Side-chain changes in a nanobody directed at GntA

The target was the guanitoxin biosynthesis heme-dependent pre-guanitoxin N-hydroxylase GntA, from Actinomycetes: MQPSTSQETHAARFREVISNATFPCLGAKAAIGSREVTYIDLGKIDAEAMDRLAANLSKFVATKSDPRSSFAVLAAAFGQVAVSTELEFEKLLWRILQGLHELDLAPWDCNYSSFPEHGDFKYSFSGRAFYVVGLHPAASRDARKFSCPTLVFNPVWQFQRLRERNQLNQLIEKIRRRDKQLQGTVNPNLRFEGIRSDAVQYSGRAVEEDWRCPFTPRGEE

The starting binder was a nanobody (VHH) of 125 residues: QVQLVESGGGSVQAGGSLRLSCAASGQTYRIYGMGWFRQAPGKEREGVAALIVGLNETYYADSVKGRFTVSLDNAKNTVYLQMNSLKPEDTALYYCAASNSLDILFDNEDDYEYWGQGTQVTVSA

Backbone model:
Amino acid sequence: MQPSTSQETHAARFREVISNATFPCLGAKAAIGSREVTYIDLGKIDAEAMDRLAANLSKFVATKSDPRSSFAVLAAAFGQVAVSTELEFEKLLWRILQGLHELDLAPWDCNYSSFPEHGDFKYSFSGRAFYVVGLHPAASRDARKFSCPTLVFNPVWQFQRLRERNQLNQLIEKIRRRDKQLQGTVNPNLRFEGIRSDAVQYSGRAVEEDWRCPFTPRGEE
Amino acid sequence: QVQLVESGGGSVQAGGSLRLSCAASGQTYRIYGMGWFRQAPGKEREGVAALIVGLNETYYADSVKGRFTVSLDNAKNTVYLQMNSLKPEDTALYYCAASNSLDILFDNEDDYEYWGQGTQVTVSA
Repeated sequence: MQPSTSQETHAARFREVISNATFPCLGAKAAIGSREVTYIDLGKIDAEAMDRLAANLSKFVATKSDPRSSFAVLAAAFGQVAVSTELEFEKLLWRILQGLHELDLAPWDCNYSSFPEHGDFKYSFSGRAFYVVGLHPAASRDARKFSCPTLVFNPVWQFQRLRERNQLNQLIEKIRRRDKQLQGTVNPNLRFEGIRSDAVQYSGRAVEEDWRCPFTPRGEE
Repeated sequence: QVQLVESGGGSVQAGGSLRLSCAASGQTYRIYGMGWFRQAPGKEREGVAALIVGLNETYYADSVKGRFTVSLDNAKNTVYLQMNSLKPEDTALYYCAASNSLDILFDNEDDYEYWGQGTQVTVSA
């Protein structure tokens, strides 16, 4: 039968959430408008799902690598997985990112550190860096709420033109303002800006001052 | 298919130590969770300890915390359970279990697809 029936329902829900006028991620909204959203419902988080995620991310890097193109994202959903707390989702997110890293045959993106405690850390797969945004039903911030655990891979390279024109900070400020408007409070993890890497932001949980990222790079690049 | 073979069981006096081993064969590089369960006569099987492969995540039942340690030797595809300060209530058949899923609860036996045959641990007063 049509293998995408459940995936089409979750993809439609994902697009609805992103399309909301107050949703803060302008890049994801632009990706929907340009039809550059790759949405995959992987169901469970087992070895088969991890192989599928790795294959789809590799294909995404291969086909969406032009930094001058419109915004593009890959959203990997796990529609058969339930989470009830932010800490459960955080553990799951880093288990997924670690498992995906163990499958990666490519060297880490040479522009960024693989050590999550370094300020220039960016998660890498297939030799390209991503900003990972976790979405789940137990999120305390409305910008992170979604019906099932979902990892959105935002290509860092798509922001190169904004960086070169000194406009990336303006985009980030807009995203932060929309998140505050949606939630009524400032994202508490912004207190780590300039101190800690972006890894503190991935799960969306307000992390402790002594939080340590559980990600362990494989040792050499 | 993954096969799990436990060893290291036996009899000890209370306060003693034992080290259980579980050798995994087959597609062990695809295993994400490994753990130990135990079943005493007339009781339900219960989770004892587990780890998530590739992460520094370990889990213990409250009744064994501080006494038992789970560890993994990836090179040998072997998980260990070091059991110290053993008590008569630790007497049980100990099972090794493995999961190919990252979405596991350490003490939920339904989350584990592969099981060993068990090794007997007997602790005399």

Residues are numbered sequentially along each chain, not by an antibody scheme. The site on the target comprised the helical residues A47, M50, D51, K91, L92, W94, R95, I96, Q98, G99, E102 and L103, and the loop residues I45, D46, V81 and P214. The starting binder faced target A47, M50 and D51 with CDR1, target R95 and Q98 with CDR2, and the target's I45 to A47 stretch, M50 and R95 with CDR3. All structures and effects on binding were computed, not measured, and may be mistaken.

1. The mutant I52V/G54H/F106W was predicted to bind more tightly than the starting design. In CDR2, V52 lay against target R95 as the isoleucine had, and H54 reached target E102, whereas the glycine had only grazed target Q98. Position 106, in CDR3, made no persistent contact with the target as either aromatic residue. The gain could not be assigned to any one change, and all three were carried forward.

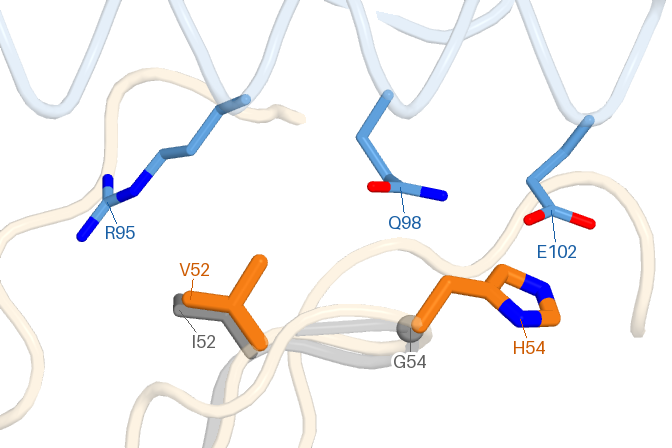
G54H and I52V near target R95, Q98 and E102, with old side chains in gray, new ones in orange and target residues in blue. In every panel, a dashed line is a polar contact in that particular model; the text goes by what most predictions agree on, which may be fewer bonds.

2. Y59F, in CDR2, was inferior by the score to the best design so far. The tyrosine had hydrogen-bonded to target R95, but phenylalanine, which lacks the hydroxyl, scarcely reached it. Binder H54 gained packing against target Q98, apparently too little to make up for the lost bond. Tyrosine was retained.

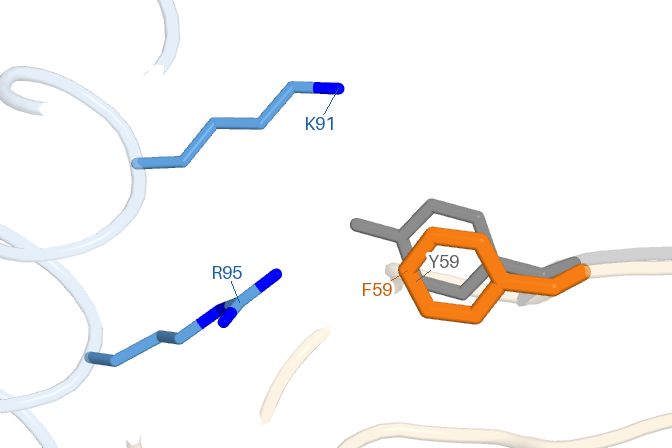
Y59F beside target K91 and R95.

3. L55D was predicted to impair binding severely. The leucine, in CDR2, had rested against target R95, Q98 and P214, and with aspartate it could not be placed reliably. Although a carboxylate might seem a natural partner for arginine, this position probably needed a nonpolar surface to cover the proline and the methylene groups of the two long side chains.

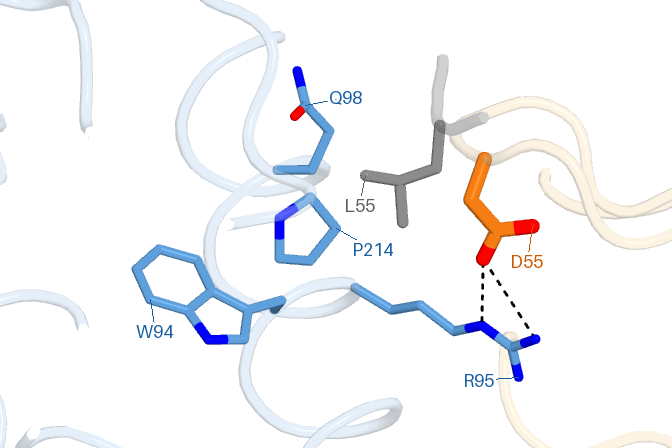
L55D among target W94, R95, Q98 and P214.

4. The calculation also strongly disfavored L55Y. No dependable pose replaced the leucine's packing on target R95, Q98 and P214. Tyrosine offers ample nonpolar surface, so the difficulty may have been fitting a long, flat ring where a compact, branched side chain had been. Leucine stayed.

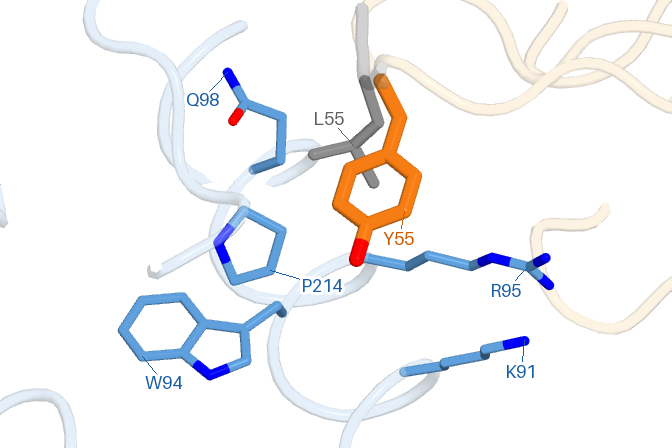
L55Y with target K91, W94, R95, Q98 and P214.

5. R30I/H54N/Y59S was predicted to bind much more weakly and was discarded. It replaced the CDR1 arginine lying on target A47, the histidine on target E102 and the tyrosine bonded to target R95, and left the binding arrangement uncertain. Serine is probably too short to stand in for the tyrosine, but the three effects could not be separated.

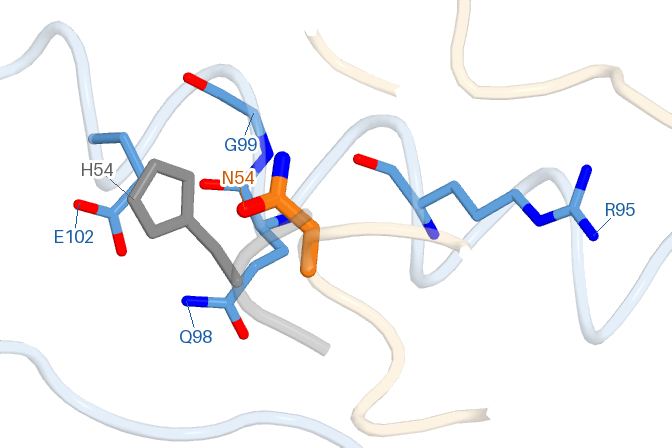
H54N near target R95, Q98, G99 and E102, with the mutant laid onto the earlier design's pose.

6. Y32F/L55T/L102D was computed to be highly unfavorable, and the best design so far was unchanged. In that design, Y32 of CDR1 lay on target A47 and M50. L102 of CDR3 packed against target I45, M50 and R95 while forming backbone hydrogen bonds with I45 and R95. The mutant yielded no trustworthy pose. A charge placed against isoleucine and methionine was a plausible cause, although shortening binder L55 or removing the Y32 hydroxyl may also have contributed.

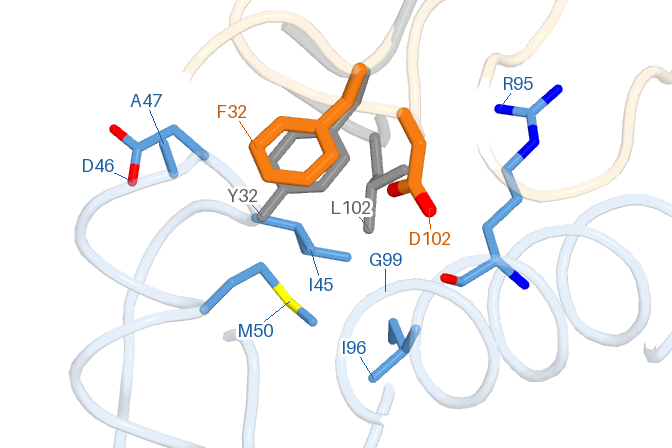
L102D and Y32F superposed on the earlier design's pose, near target I45, A47, M50 and R95.

7. R30F/V52N/I104L was far inferior by the score and was not kept. Binder R30 had touched target A47 and V52 had touched target R95, while I104, in CDR3, had only brushed R95. None of the replacements could be positioned with confidence. Losing the arginine or making position 52 polar might have mattered, but neither was tested alone.

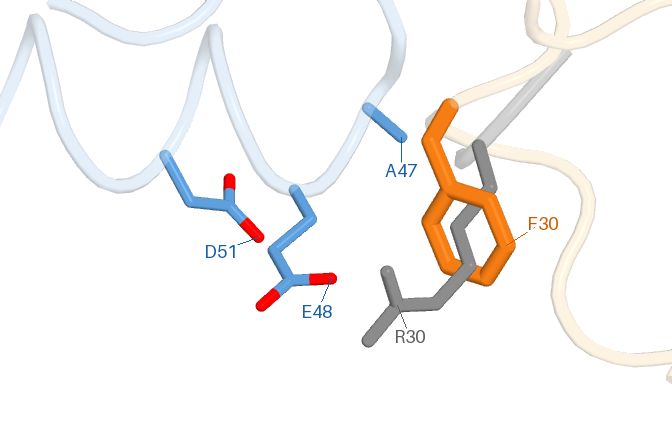
R30F near target A47, E48 and D51, overlaid on the earlier design's pose.

8. Y32I was predicted to weaken binding greatly. The tyrosine had covered target A47 and M50, and without it the model gave no settled interface. Isoleucine is hydrophobic but shorter and branched close to the backbone, which suggested that the reach or flat face of the ring was important. The tyrosine was kept.

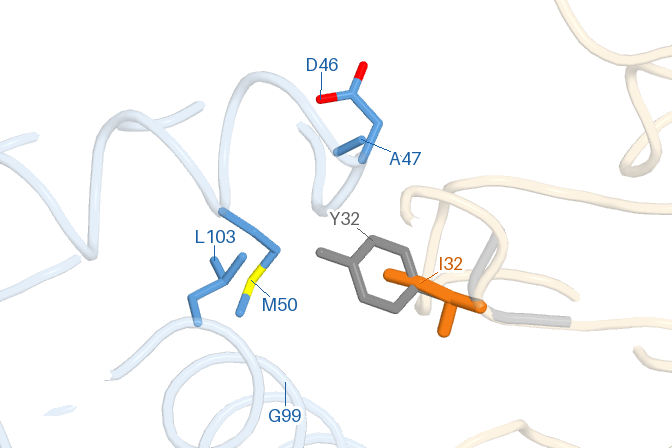
Y32I set on the earlier design's pose, near target D46, A47, M50, G99 and L103.

9. The calculation heavily disfavored V52Y/L55W/L102Q, which was set aside. All three original aliphatic side chains had packed on target R95, and no reliable arrangement emerged for their replacements. The two large rings may have crowded the target helix, and glutamine brought an amide to a position facing target I45 and M50. The share of each change remained unknown.

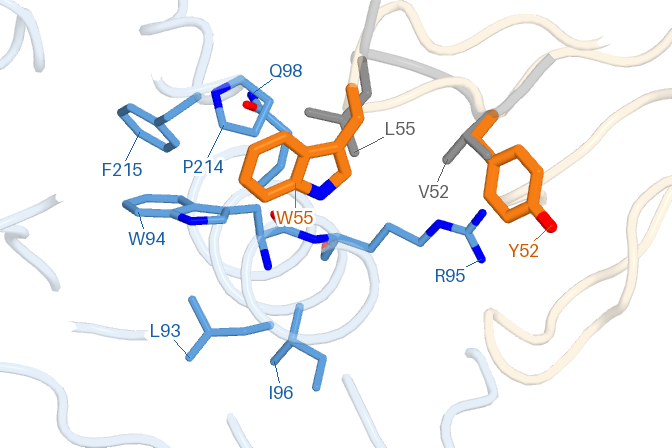
L55W and V52Y around target W94, R95, Q98 and P214, laid onto the earlier design's pose.

10. S101T, in CDR3, was predicted to leave binding essentially unchanged. Threonine preserved the serine's hydrogen bond to the backbone of target I45, and binder D103 gained packing against that residue. Either small hydroxyl-bearing side chain seemed adequate, and with no clear advantage from the extra methyl group, serine remained.

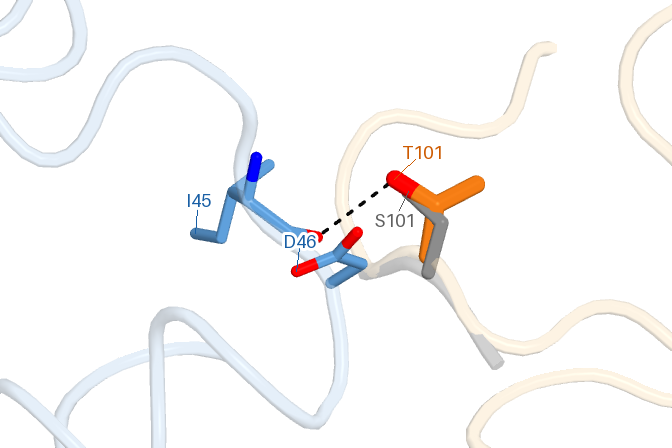
S101T beside target I45 and D46.

11. L102V was predicted to bind far more weakly. Where leucine had bridged target I45, M50 and R95, valine gave no convincing pose. Both residues are nonpolar, so the shorter side chain probably failed to fill the space, and its branching may have disturbed the adjacent backbone hydrogen bonds. Leucine was retained.

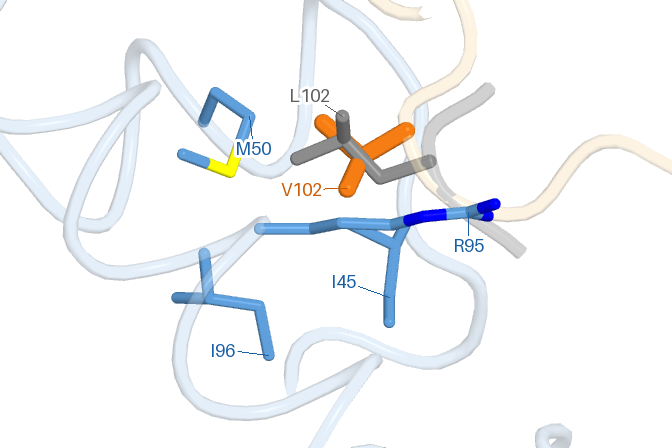
L102V among target I45, M50, R95 and I96.

12. D103L, in CDR3, was computed to be very unfavorable and was dropped. The aspartate had lain against target V81, and the mutant could not be modelled on the site with confidence. That contact did not explain the result, since leucine would ordinarily suit a neighboring valine. The aspartate may instead have helped to shape the binder's own loop.

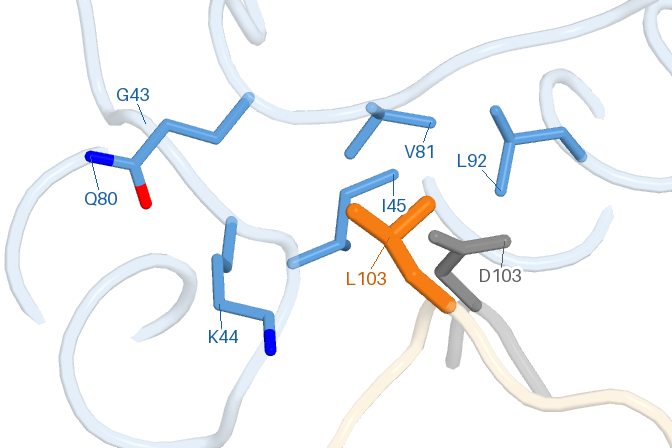
D103L overlaid on the earlier design's pose, near target K44, I45, V81 and L92.

13. H54G was predicted to improve binding and became the best design so far. The restored glycine gave up the contact with target E102 and hardly touched target Q98. Elsewhere, however, binder R30 hydrogen-bonded to the backbone of target A47, L55 reached target W94, and the backbone of I104 bonded to target R95. Removing the imidazole may have let the binder seat more closely. The reversion also implied that the first mutant's gain came from I52V, F106W or both.

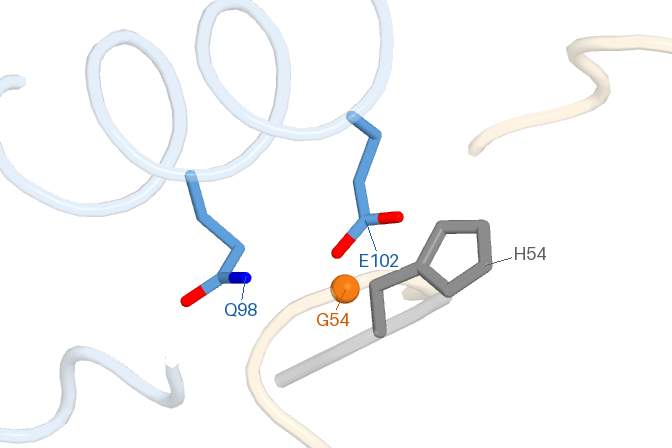
H54G near target Q98 and E102.

14. L55F was markedly inferior by the score to this new best design. Phenylalanine still met target R95 and Q98 but lost the leucine's contacts with target W94 and P214, and the bond from binder I104 to target R95 disappeared. Together with the aspartate and tyrosine results, this suggested that the position required leucine's shape as well as its hydrophobicity. The change was not adopted.

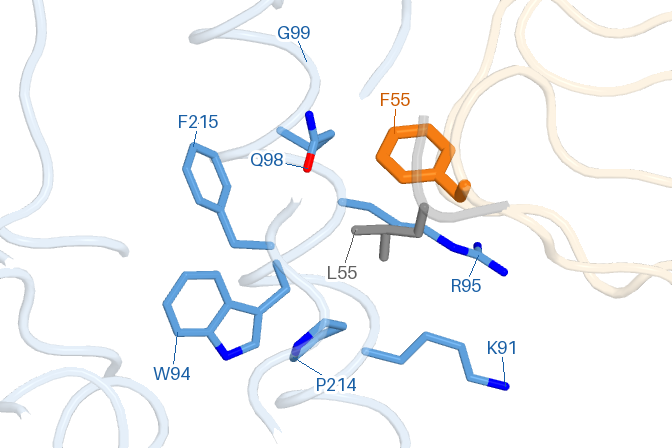
L55F among target W94, R95, Q98 and P214.

15. G54V was favored by the calculation and was carried forward. Whereas glycine had barely reached target Q98, valine packed against both Q98 and R95. A compact nonpolar side chain apparently filled the gap beside the helix without the cost of the larger, more polar histidine, which had extended toward target E102.

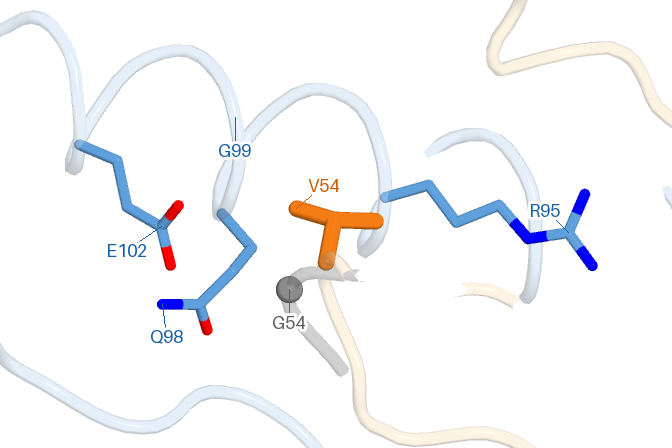
G54V beside target R95, Q98, G99 and E102.

16. R30N/Y32F/Y59G was predicted to impair binding drastically and was rejected. In the best design so far, R30 formed a salt bridge with target D51, bonded to the backbone of target A47 and packed on target A47 and L103. Binder Y32 covered target A47 and M50, and Y59 hydrogen-bonded to target K91 and R95. The mutant had no credible pose. Asparagine cannot form the salt bridge and glycine cannot supply the tyrosine's bonds, but the separate effects, including that of Y32F, were unresolved.

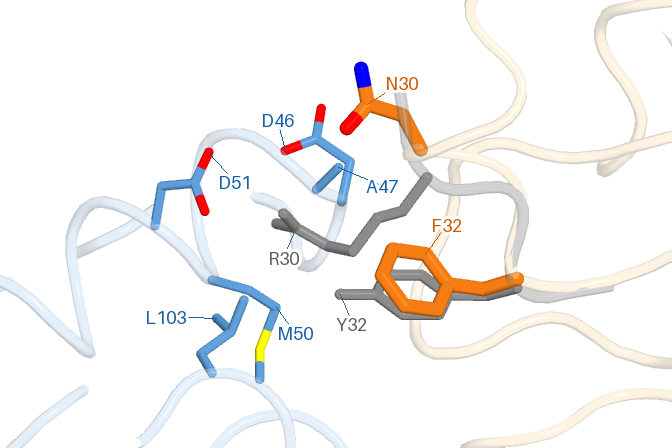
R30N and Y32F superposed on the earlier design's pose, near target A47, M50, D51 and L103.

The best design overall was mutant 15, which differed from the start by I52V/G54V/F106W. It was predicted to bind much more tightly than the starting nanobody, and its interface was modelled with confidence.

Its sequence was: QVQLVESGGGSVQAGGSLRLSCAASGQTYRIYGMGWFRQAPGKEREGVAALVVVLNETYYADSVKGRFTVSLDNAKNTVYLQMNSLKPEDTALYYCAASNSLDILWDNEDDYEYWGQGTQVTVSA

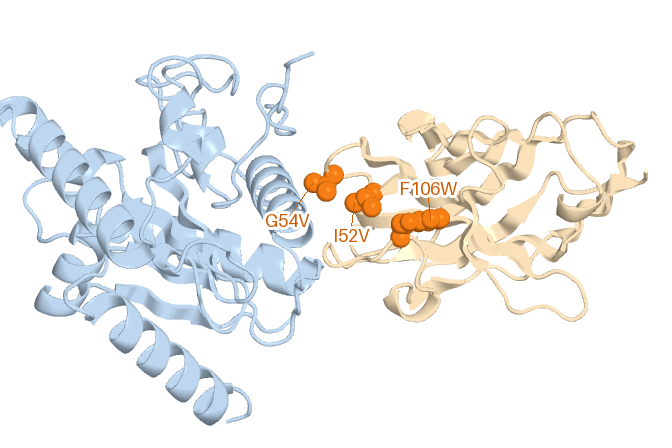
The final complex, with the target in pale blue, the binder in pale orange and the side chains that differ from the start as orange spheres.

The predictions favored a binder that surrounded target R95 with both nonpolar and polar partners. Compact aliphatic residues supplied the packing: valine at binder positions 52 and 54, and leucine at 55, which also reached target W94, Q98 and P214. Binder E57 contributed a salt bridge to R95, and the Y59 hydroxyl bonded to both R95 and K91 of the target.

In CDR3, the calculations favored leucine at 102 against target I45, M50, R95 and I96, serine or threonine at 101, and aspartate over leucine at 103. Backbone hydrogen bonds tied binder N100, L102 and I104 to target A47, I45 and R95. In CDR1, Y32 covered target A47 and M50, and R30 paired with target D51, although the arginine was never changed alone. W106 was retained without a steady contact or a separate test.

The changes to avoid, according to the predictions, were aromatic or acidic residues at binder position 55, valine at 102, isoleucine at 32, leucine at 103 and loss of the hydroxyl at 59. At position 54, histidine was less suitable than glycine or valine. Hydrophobicity alone was not enough at this site, where the favored side chains appeared also to match the size and shape of the space available.